Substitutions in a minibinder against ureidoglycolate hydrolase

The target is ureidoglycolate hydrolase from Synechococcales.

Target sequence, possibly one domain of the protein: MIEHQPLQAGSLLDPRLEACGTALREVDDMTLPGEHDAELSFGPGTLRYYVMRIPRRPLRIAAMTRHLNATQCLSSAEARSFWLLLAPPDTKGPVLDASAAWLLRIEAGEGIKLHLGTWHAGPLFDADSASFFNLELSDTNQNDHETLKLNRSIAVELN

Starting binder sequence: MVELSFDEDEKEYLSILVLYPSDDGSKDRAISVFIAPDGSYMVYDFTQWRPGVASDEFLEALREAAETLDFSDEQRALLRSFLASQSQ

Predicted complex (target, then binder):
């Protein structure tokens, strides 16, 4: 009998983050640009930066999504923690291996830049709805939105 | 064209994903149903990340799956009970 326990979240200090994205954390206003900054890369098109309101999502995930032309950036617009299920960009289909996925907790006041091709699911959160600052391309969800099924669904815990 | 998968080892829910591929892949649709042993269920659209609707197309895919996929007897009974509940 094999029973898969719900995933527990890692933090922005988790070594698995480097393959998936860059943490966005506060710096002093006079801090010079450097390696701590997220490197953004976008294909042709119009950038879109907006606040998206989304309803509660399930804590059992059956598929994941990626974008190849946008280093999507996400942060809470409500000073709340949120979670993303992530897998590295080099995770290949046609079916995603659930064992490659891991859960990230992002604290209030912090954010994430996803690398191109990072598989993700979320934002997930503990509320009926939540709002997020979202940076992407205006056509990301139409022209740059790949979805693959997982070889098994993944339960997560928001802790 | 339509692909289906389910979690063979899951014990708390019957979890079925229906994948509807698009011509260019950028508009694939992935819709799941999670069915608990007590008959409660949730349909979720993992492409649009919102509650899904058990459309006629979705239900027809599940009816075919009930006859063709290698569900356990318990899983198949649960799926058939769900499908009967949706025909009214």
């Amino acid at each position: 009998m094999i029973e898969h326990q719900p995933l527990q979240a890692g933090s922005l200090l988790d070594p698995r983050l480097e393959a998936c994205g860059t943490a966005l954390r506060e710096v002093d206003d006079m801090t010079l640009p450097g390696e701590h900054d997220a490197e953004l890369s976008f294909g042709p098109g119009t950038l879109r930066y907006y606040v998206m309101r989304i309803p509660r999502r399930p804590l059992r995930i059956a598929a994941m999504t990626r974008h190849l032309n946008a280093t999507q950036c996400l942060s809470s617009a409500e000073a709340r923690s949120f979670w993303l299920l992530l897998a590295p960009p080099d995770t290949k289909g046609p079916v995603l291996d659930a064992s490659a996925a891991w859960l990230l907790r992002i604290e209030a006041g912090e954010g994430i830049k996803l690398h191109l091709g990072t598989w993700h699911a979320g934002p997930l959160f503990d509320a009926d709805s939540a709002s997020f600052f979202n940076l992407e391309l205006s056509d990301t969800n139409q022209n740059d939105h790949e979805t693959l099924k997982l070889n098994r669904s993944i339960a997560v815990e928001l802790n | 064209m339509v692909e289906l998968s389910f979690d063979e080892d899951e014990k708390e829910y019957l979890s079925i994903l229906v994948l509807y591929p698009s011509d260019d892949g950028s508009k694939d649709r992935a819709i799941s149903v999670f069915i608990a042993p007590d008959g409660s269920y949730m349909v979720y659209d993992f492409t649009q990340w919102r509650p899904g609707v058990a459309s006629d197309e979705f239900l027809e895919a599940l009816r075919e799956a009930a006859e063709t996929l290698d569900f356990s007897d318990e899983q198949r009974a649960l799926l058939r009970s769900f499908l009967a509940s949706q025909s009214q």

All structures and outcomes here come from computation, and none has been checked by experiment.

Variant 1. What do D7->E and F46->H do to the starting binder, the first baseline? Both residues sit in loops, where D7 hydrogen-bonds to target S153 and F46 rests against target P58, I61, A62 and A63. Prediction: The pair is computed to be strongly unfavorable. No reliable bound arrangement emerges, perhaps because histidine is too polar for the nonpolar patch under F46, although D7->E may contribute.

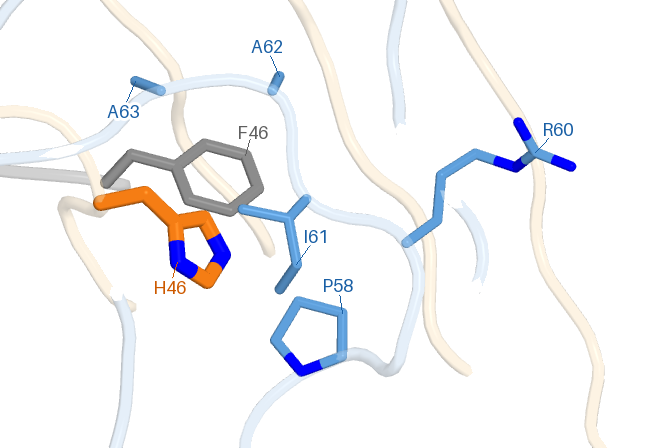
Binder F46->H is shown near target P58 and R60 to A63, with the old side chain gray, the new one orange and target residues blue. Dashes in these pictures mark polar contacts in a single prediction; the text goes by what most predictions agree on, which may be fewer bonds.

Variant 2. What if the same binder positions, facing target S153 and the patch around I61, take D7->F and F46->I? Prediction: Binding is predicted to weaken greatly, and the binder cannot be placed with confidence. Isoleucine is nonpolar, so either the patch needs something more, such as a flat ring, or the loss of aspartate at position 7 is costly.

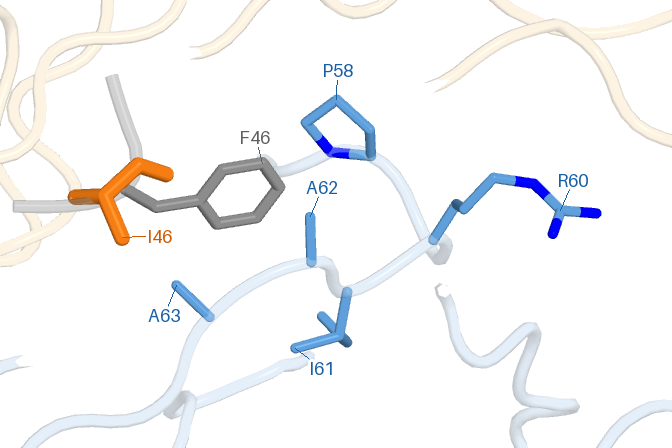
Binder F46->I is shown beside target P58 and R60 to A63.

Variant 3. How does the binder respond to F34->L and Y44->T? F34, on strand 3, lies against target R60, and Y44, on strand 4, against target R57 and P58. Prediction: The change is computed to be unfavorable, and the docking becomes uncertain. Both substitutions trade a ring for a smaller side chain, which probably covers the proline and arginines less well.

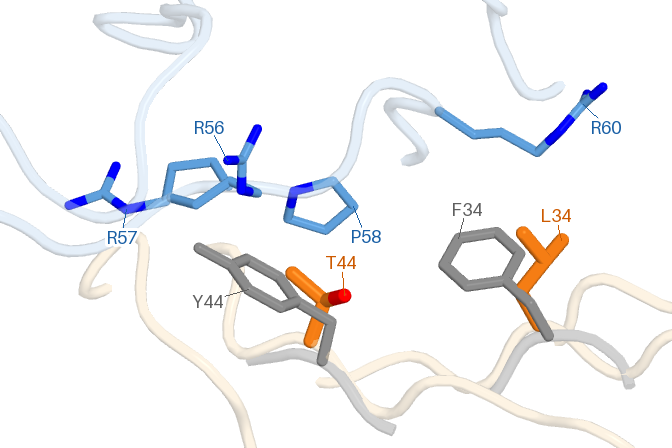
Binder Y44->T and F34->L appear with target R56, R57, P58 and R60.

Variant 4. What follows from A30->Q on strand 3 and M42->I on strand 4? Binder A30 only grazes target A63 and T147, as M42 does target P58. Prediction: A large weakening of binding is predicted, with no dependable complex to inspect. Glutamine may need more room than position 30 offers, or the branched isoleucine may fit poorly.

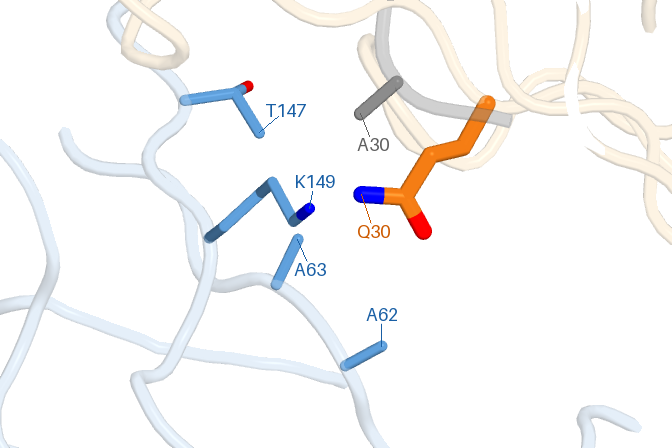
Binder A30->Q is drawn among target A62, A63, T147 and K149.

Variant 5. What about D7->Y with F46->I? These again replace the binder's hydrogen bond partner for target S153 and its ring on the nonpolar patch. Prediction: The variant is computed to be unfavorable, and its placement is unresolved. It differs from variant 2 only by a hydroxyl at position 7, but there are no trustworthy contacts to explain the smaller loss.

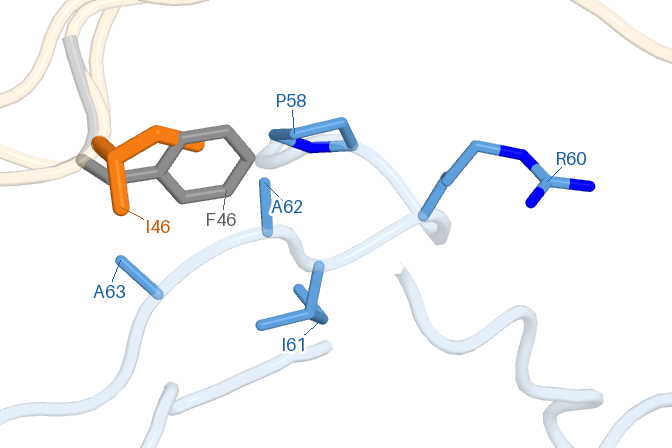
Binder F46->I, overlaid on the baseline's pose, is shown with target P58 and R60 to A63.

Variant 6. What is the effect of L19->F and D28->N? Binder L19, on strand 2, has no lasting contact with the target, and loop residue D28 just brushes target T147. Prediction: Together they are predicted to strengthen binding greatly, and this variant becomes the baseline. F19 settles against target L148 and K149, N28 hydrogen-bonds to the backbone of target T147, and binder D9 gains a salt bridge to target R60. The ring plausibly reaches surface that leucine cannot, while the amide can donate a hydrogen bond that aspartate cannot. Their shares of the gain are not separable.

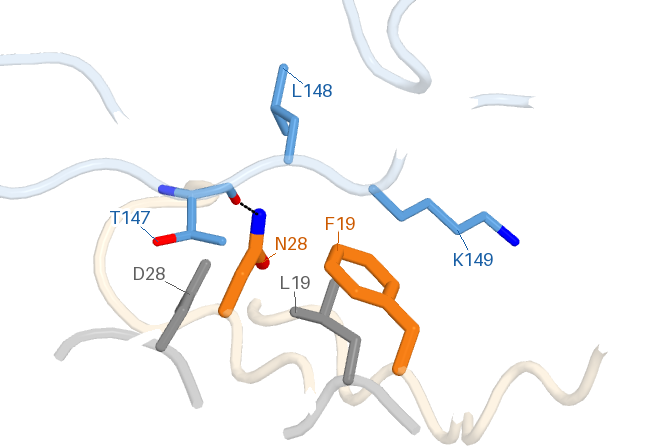
Binder L19->F and D28->N face target T147, L148 and K149.

Variant 7. How do S15->Q and Y44->V compare with this baseline? Binder S15, on strand 2, skims target R60, while Y44 leans on target P58. Prediction: They are computed to be highly unfavorable. Q15 hydrogen-bonds to target S153 and V44 still meets P58. Despite some gains elsewhere, binder D7 loses its hydrogen bond to target S153, D9 its salt bridge to R60, and F46 its contact with P58. Glutamine may displace D7, and valine may be a poor stand-in for a ring.

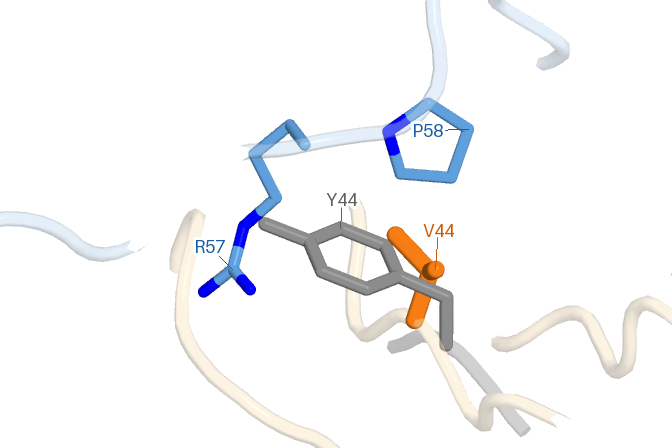
Binder Y44->V is shown next to target R57 and P58.

Variant 8. What happens with S32->R and F46->L? Binder S32, on strand 3, lightly touches target A62, and F46 covers target P58, I61 and A62. Prediction: Binding is predicted to weaken sharply, and no credible docking remains. Arginine could crowd the patch around A62, and leucine, like isoleucine, may lack the shape to replace phenylalanine.

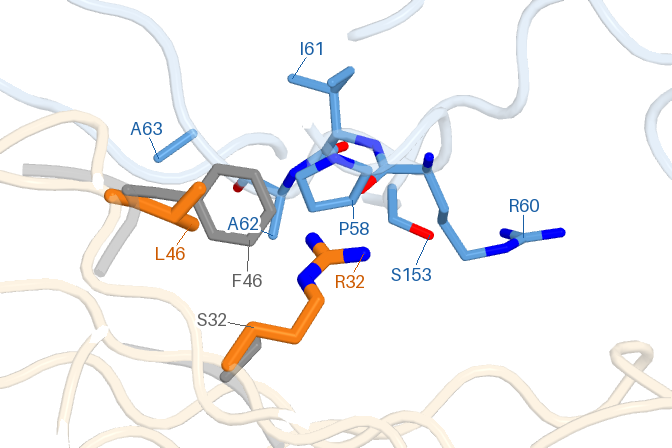
Binder F46->L and S32->R, overlaid on the baseline's pose, appear with target P58, R60 to A63 and S153.

Variant 9. What comes of E3->W on strand 1 and L17->F on strand 2? Binder E3 forms a salt bridge with target K149, and L17 sits against target A62 and K149. Prediction: The combination is computed to be very unfavorable. W3 touches target P94 instead, F17 keeps A62 but exchanges K149 for target S153, and binder D7 loses a salt bridge to target R60. The cost may come from both positions letting go of K149.

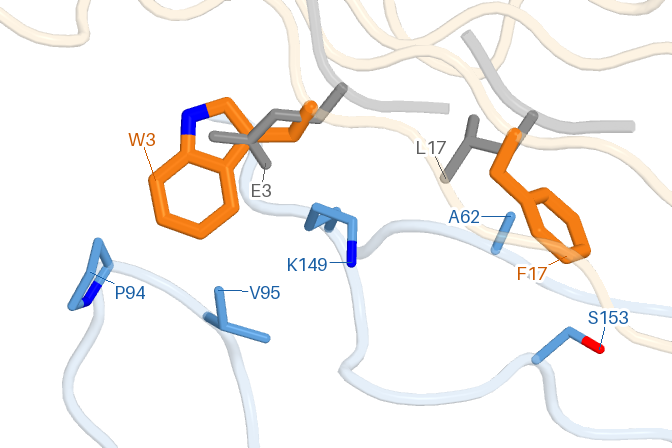
Binder L17->F and E3->W are drawn with target A62, P94, V95, K149 and S153.

Variant 10. How do K11->H and A30->W fare? Binder K11, in a loop, makes marginal contact with the target's E3, and A30 with target A63 and T147. Prediction: They are predicted to weaken binding severely, leaving the bound geometry in doubt. Taken with variant 4, this suggests little space at position 30, though neither variant changes it alone.

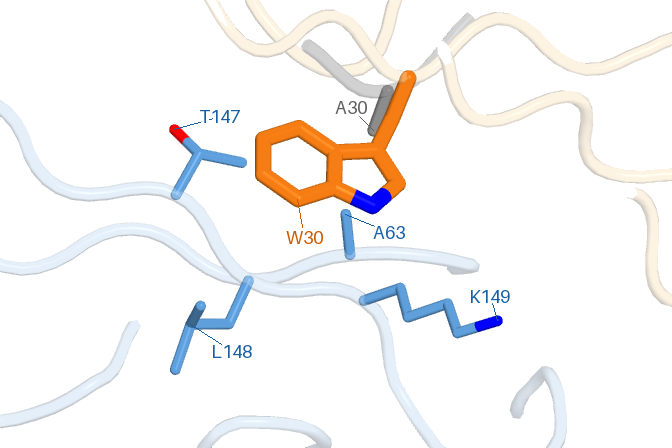
Binder A30->W is shown among target A63, T147, L148 and K149.

Variant 11. What do E3->Y and E10->A do? Binder E3 pairs with the charge of target K149, and loop residue E10 with that of target R60. Prediction: Computed binding is essentially unchanged, so the baseline stays. Y3 finds no stable partner, while A10 still touches R60. Both salt bridges seem dispensable, which points to L17->F, or to tryptophan specifically at position 3, as the trouble in variant 9.

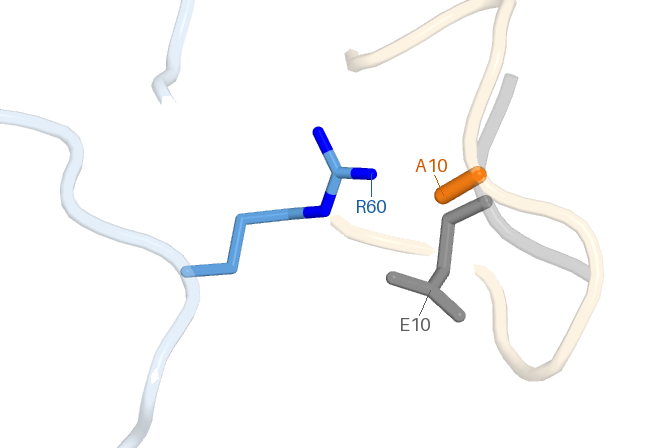
Binder E10->A is shown beside target R60.

Variant 12. What results from E3->S and Y44->S? The original binder residues meet target K149 and P58, respectively. Prediction: This pair is computed to be strongly unfavorable and yields no convincing complex. Since variant 11 tolerates losing the E3 salt bridge, removal of the Y44 ring is the likelier cause.

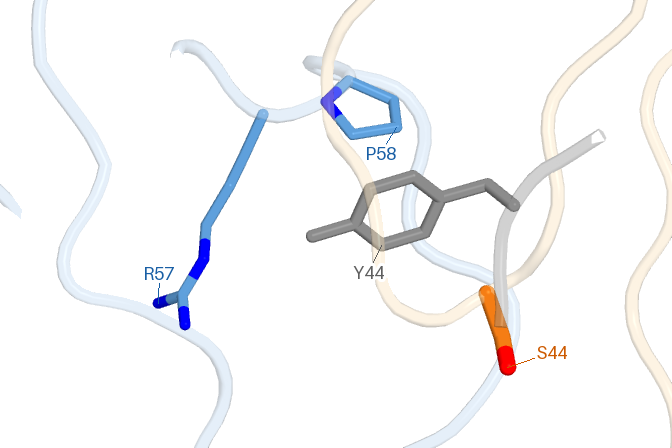
Binder Y44->S, overlaid on the baseline's pose, appears with target R57 and P58.

Variant 13. What about the loop substitutions E10->S and A54->L? Binder E10 has its salt bridge to target R60, and A54 has no regular target partner. Prediction: The effect is computed to be neutral, and neither is kept. S10 lies against R60, and L54 remains unengaged. Binder D7 and M42 gain contact with target S153 and P58, respectively, while D9 loses its bridge to R60, so small shifts may cancel.

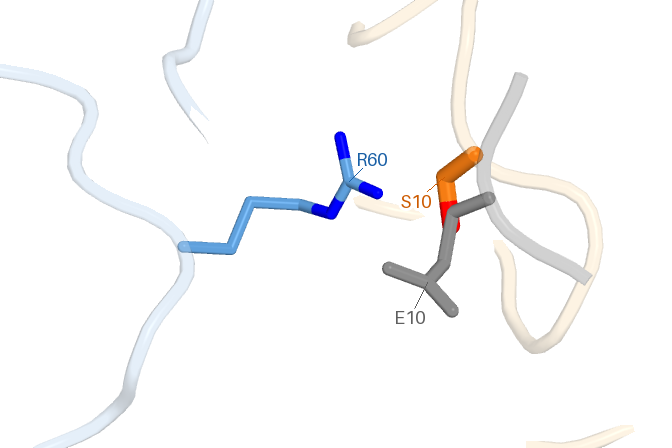
Binder E10->S is drawn next to target R60.

Variant 14. How does the binder take E10->D and W49->E? E10 pairs with target R60, while W49, on strand 5, contacts target R57, I61 and A121 and hydrogen-bonds to target T65. Prediction: The variant is computed to be favorable and becomes the baseline. D10 keeps the salt bridge and also nestles against R60, and E49 forms a salt bridge with R57. Among other shifts, binder Y44 gains a hydrogen bond to R57, while D7 loses its hydrogen bond to target S153 and D9 its bridge to R60. Acidic side chains plausibly suit these arginines, but neither substitution is tested alone.

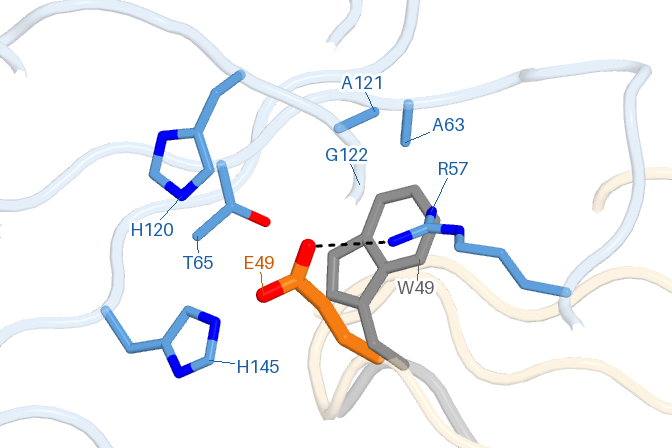
Binder W49->E is shown with target R57, A63, T65, H120 to G122 and H145.

Variant 15. What changes with D7->S and E49->N? Binder D7 bridges to target R60 and touches target S153, and E49 bridges to target R57. Prediction: Predicted binding holds level, and the baseline is retained. S7 touches R60 and hydrogen-bonds to S153, while N49 hydrogen-bonds to R57 and the backbone of target G122. Binder D9 regains R60 and reaches the target's E3 and H4. These contacts may offset the lost charge pairs.

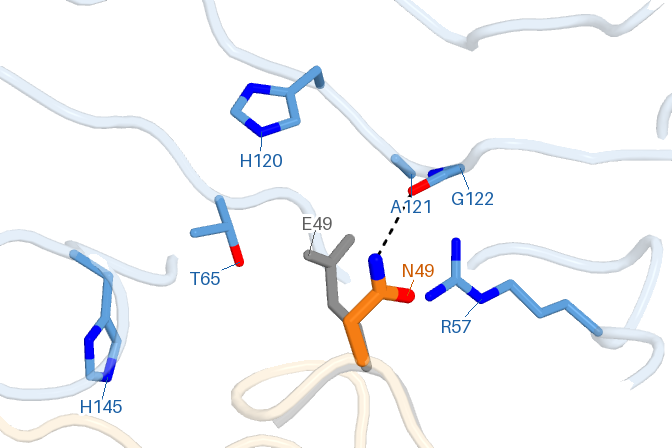
Binder E49->N appears among target R57, T65, H120 to G122 and H145.

Variant 16. Where do N28->Y and Y44->M lead? Binder N28 hydrogen-bonds to the backbone of target T147, and Y44 lies over target R57 and P58, hydrogen-bonding to the arginine. Prediction: Binding is predicted to become much weaker. Y28 hardly reaches T147, and M44 keeps the packing without the hydrogen bond. Binder E49 trades its R57 salt bridge for a backbone hydrogen bond, and binder T47 gains contacts with target H145 and T147. The hydrogen bonds lost at positions 28 and 44 are a plausible cause.

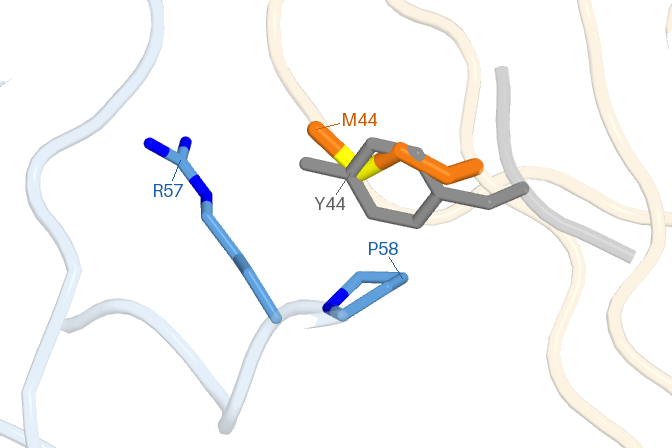
Binder Y44->M is shown against target R57 and P58.

Variant 17. What is the effect of G25->P and F34->Y? Binder G25, in a loop, has no persistent target contact, and F34 now rests on target P58. Prediction: The pair is predicted to strengthen binding and is carried forward. P25 meets target E146 and forms a backbone-to-backbone hydrogen bond with target T147. Y34 keeps P58 and adds a hydrogen bond to the backbone of target R60. Binder T47 and E49 shift much as in variant 16, so those shifts alone are unlikely to explain the gain. Proline may steady the loop, and tyrosine offers a hydroxyl without giving up the ring.

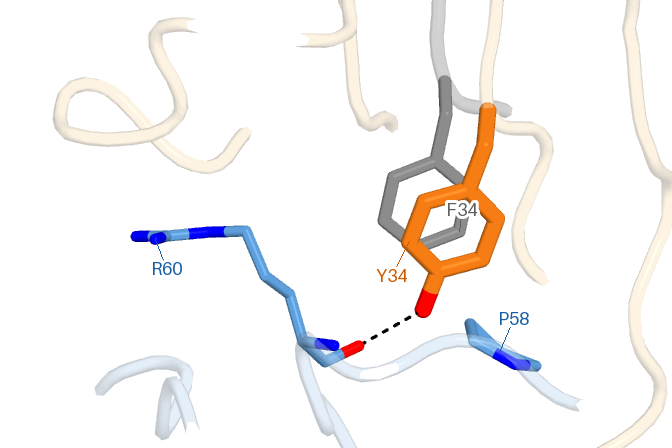
Binder F34->Y is drawn with target P58 and R60.

Variant 17 ranks best overall and is predicted to bind far more strongly than the start, with a confidently modelled interface. It carries E10->D, L19->F, G25->P, D28->N, F34->Y and W49->E.

Final binder sequence: MVELSFDEDDKEYLSILVFYPSDDPSKNRAISVYIAPDGSYMVYDFTQERPGVASDEFLEALREAAETLDFSDEQRALLRSFLASQSQ

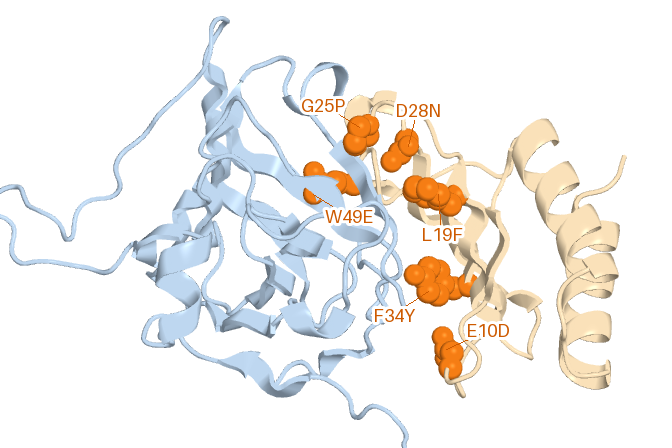
The whole final complex shows the target in pale blue and the binder in pale orange, with side chains that differ from the start as orange spheres.

What does this target want from a binder? Because substitutions come in pairs, preferences at single positions are inferences. The predictions favor aromatic side chains along target R57 to A63: binder F46 on the nonpolar patch, and Y34 and Y44 over P58, where they also form hydrogen bonds. Along target E146 to K149, they favor nonpolar binder L17 and F19, a proline at 25, and a small amide at 28 that bonds to the target backbone.

Near target R60 and R57, the predictions favor a binder with D7, D10 and E49, although individual salt bridges appear replaceable: variants with small uncharged residues at 7 or 10, or asparagine at 49, hold level. They argue against removing the rings at binder positions 34, 44 and 46, and against adding bulk at 15, 17, 28, 30 or 32, since every variant that does so is computed to be unfavorable.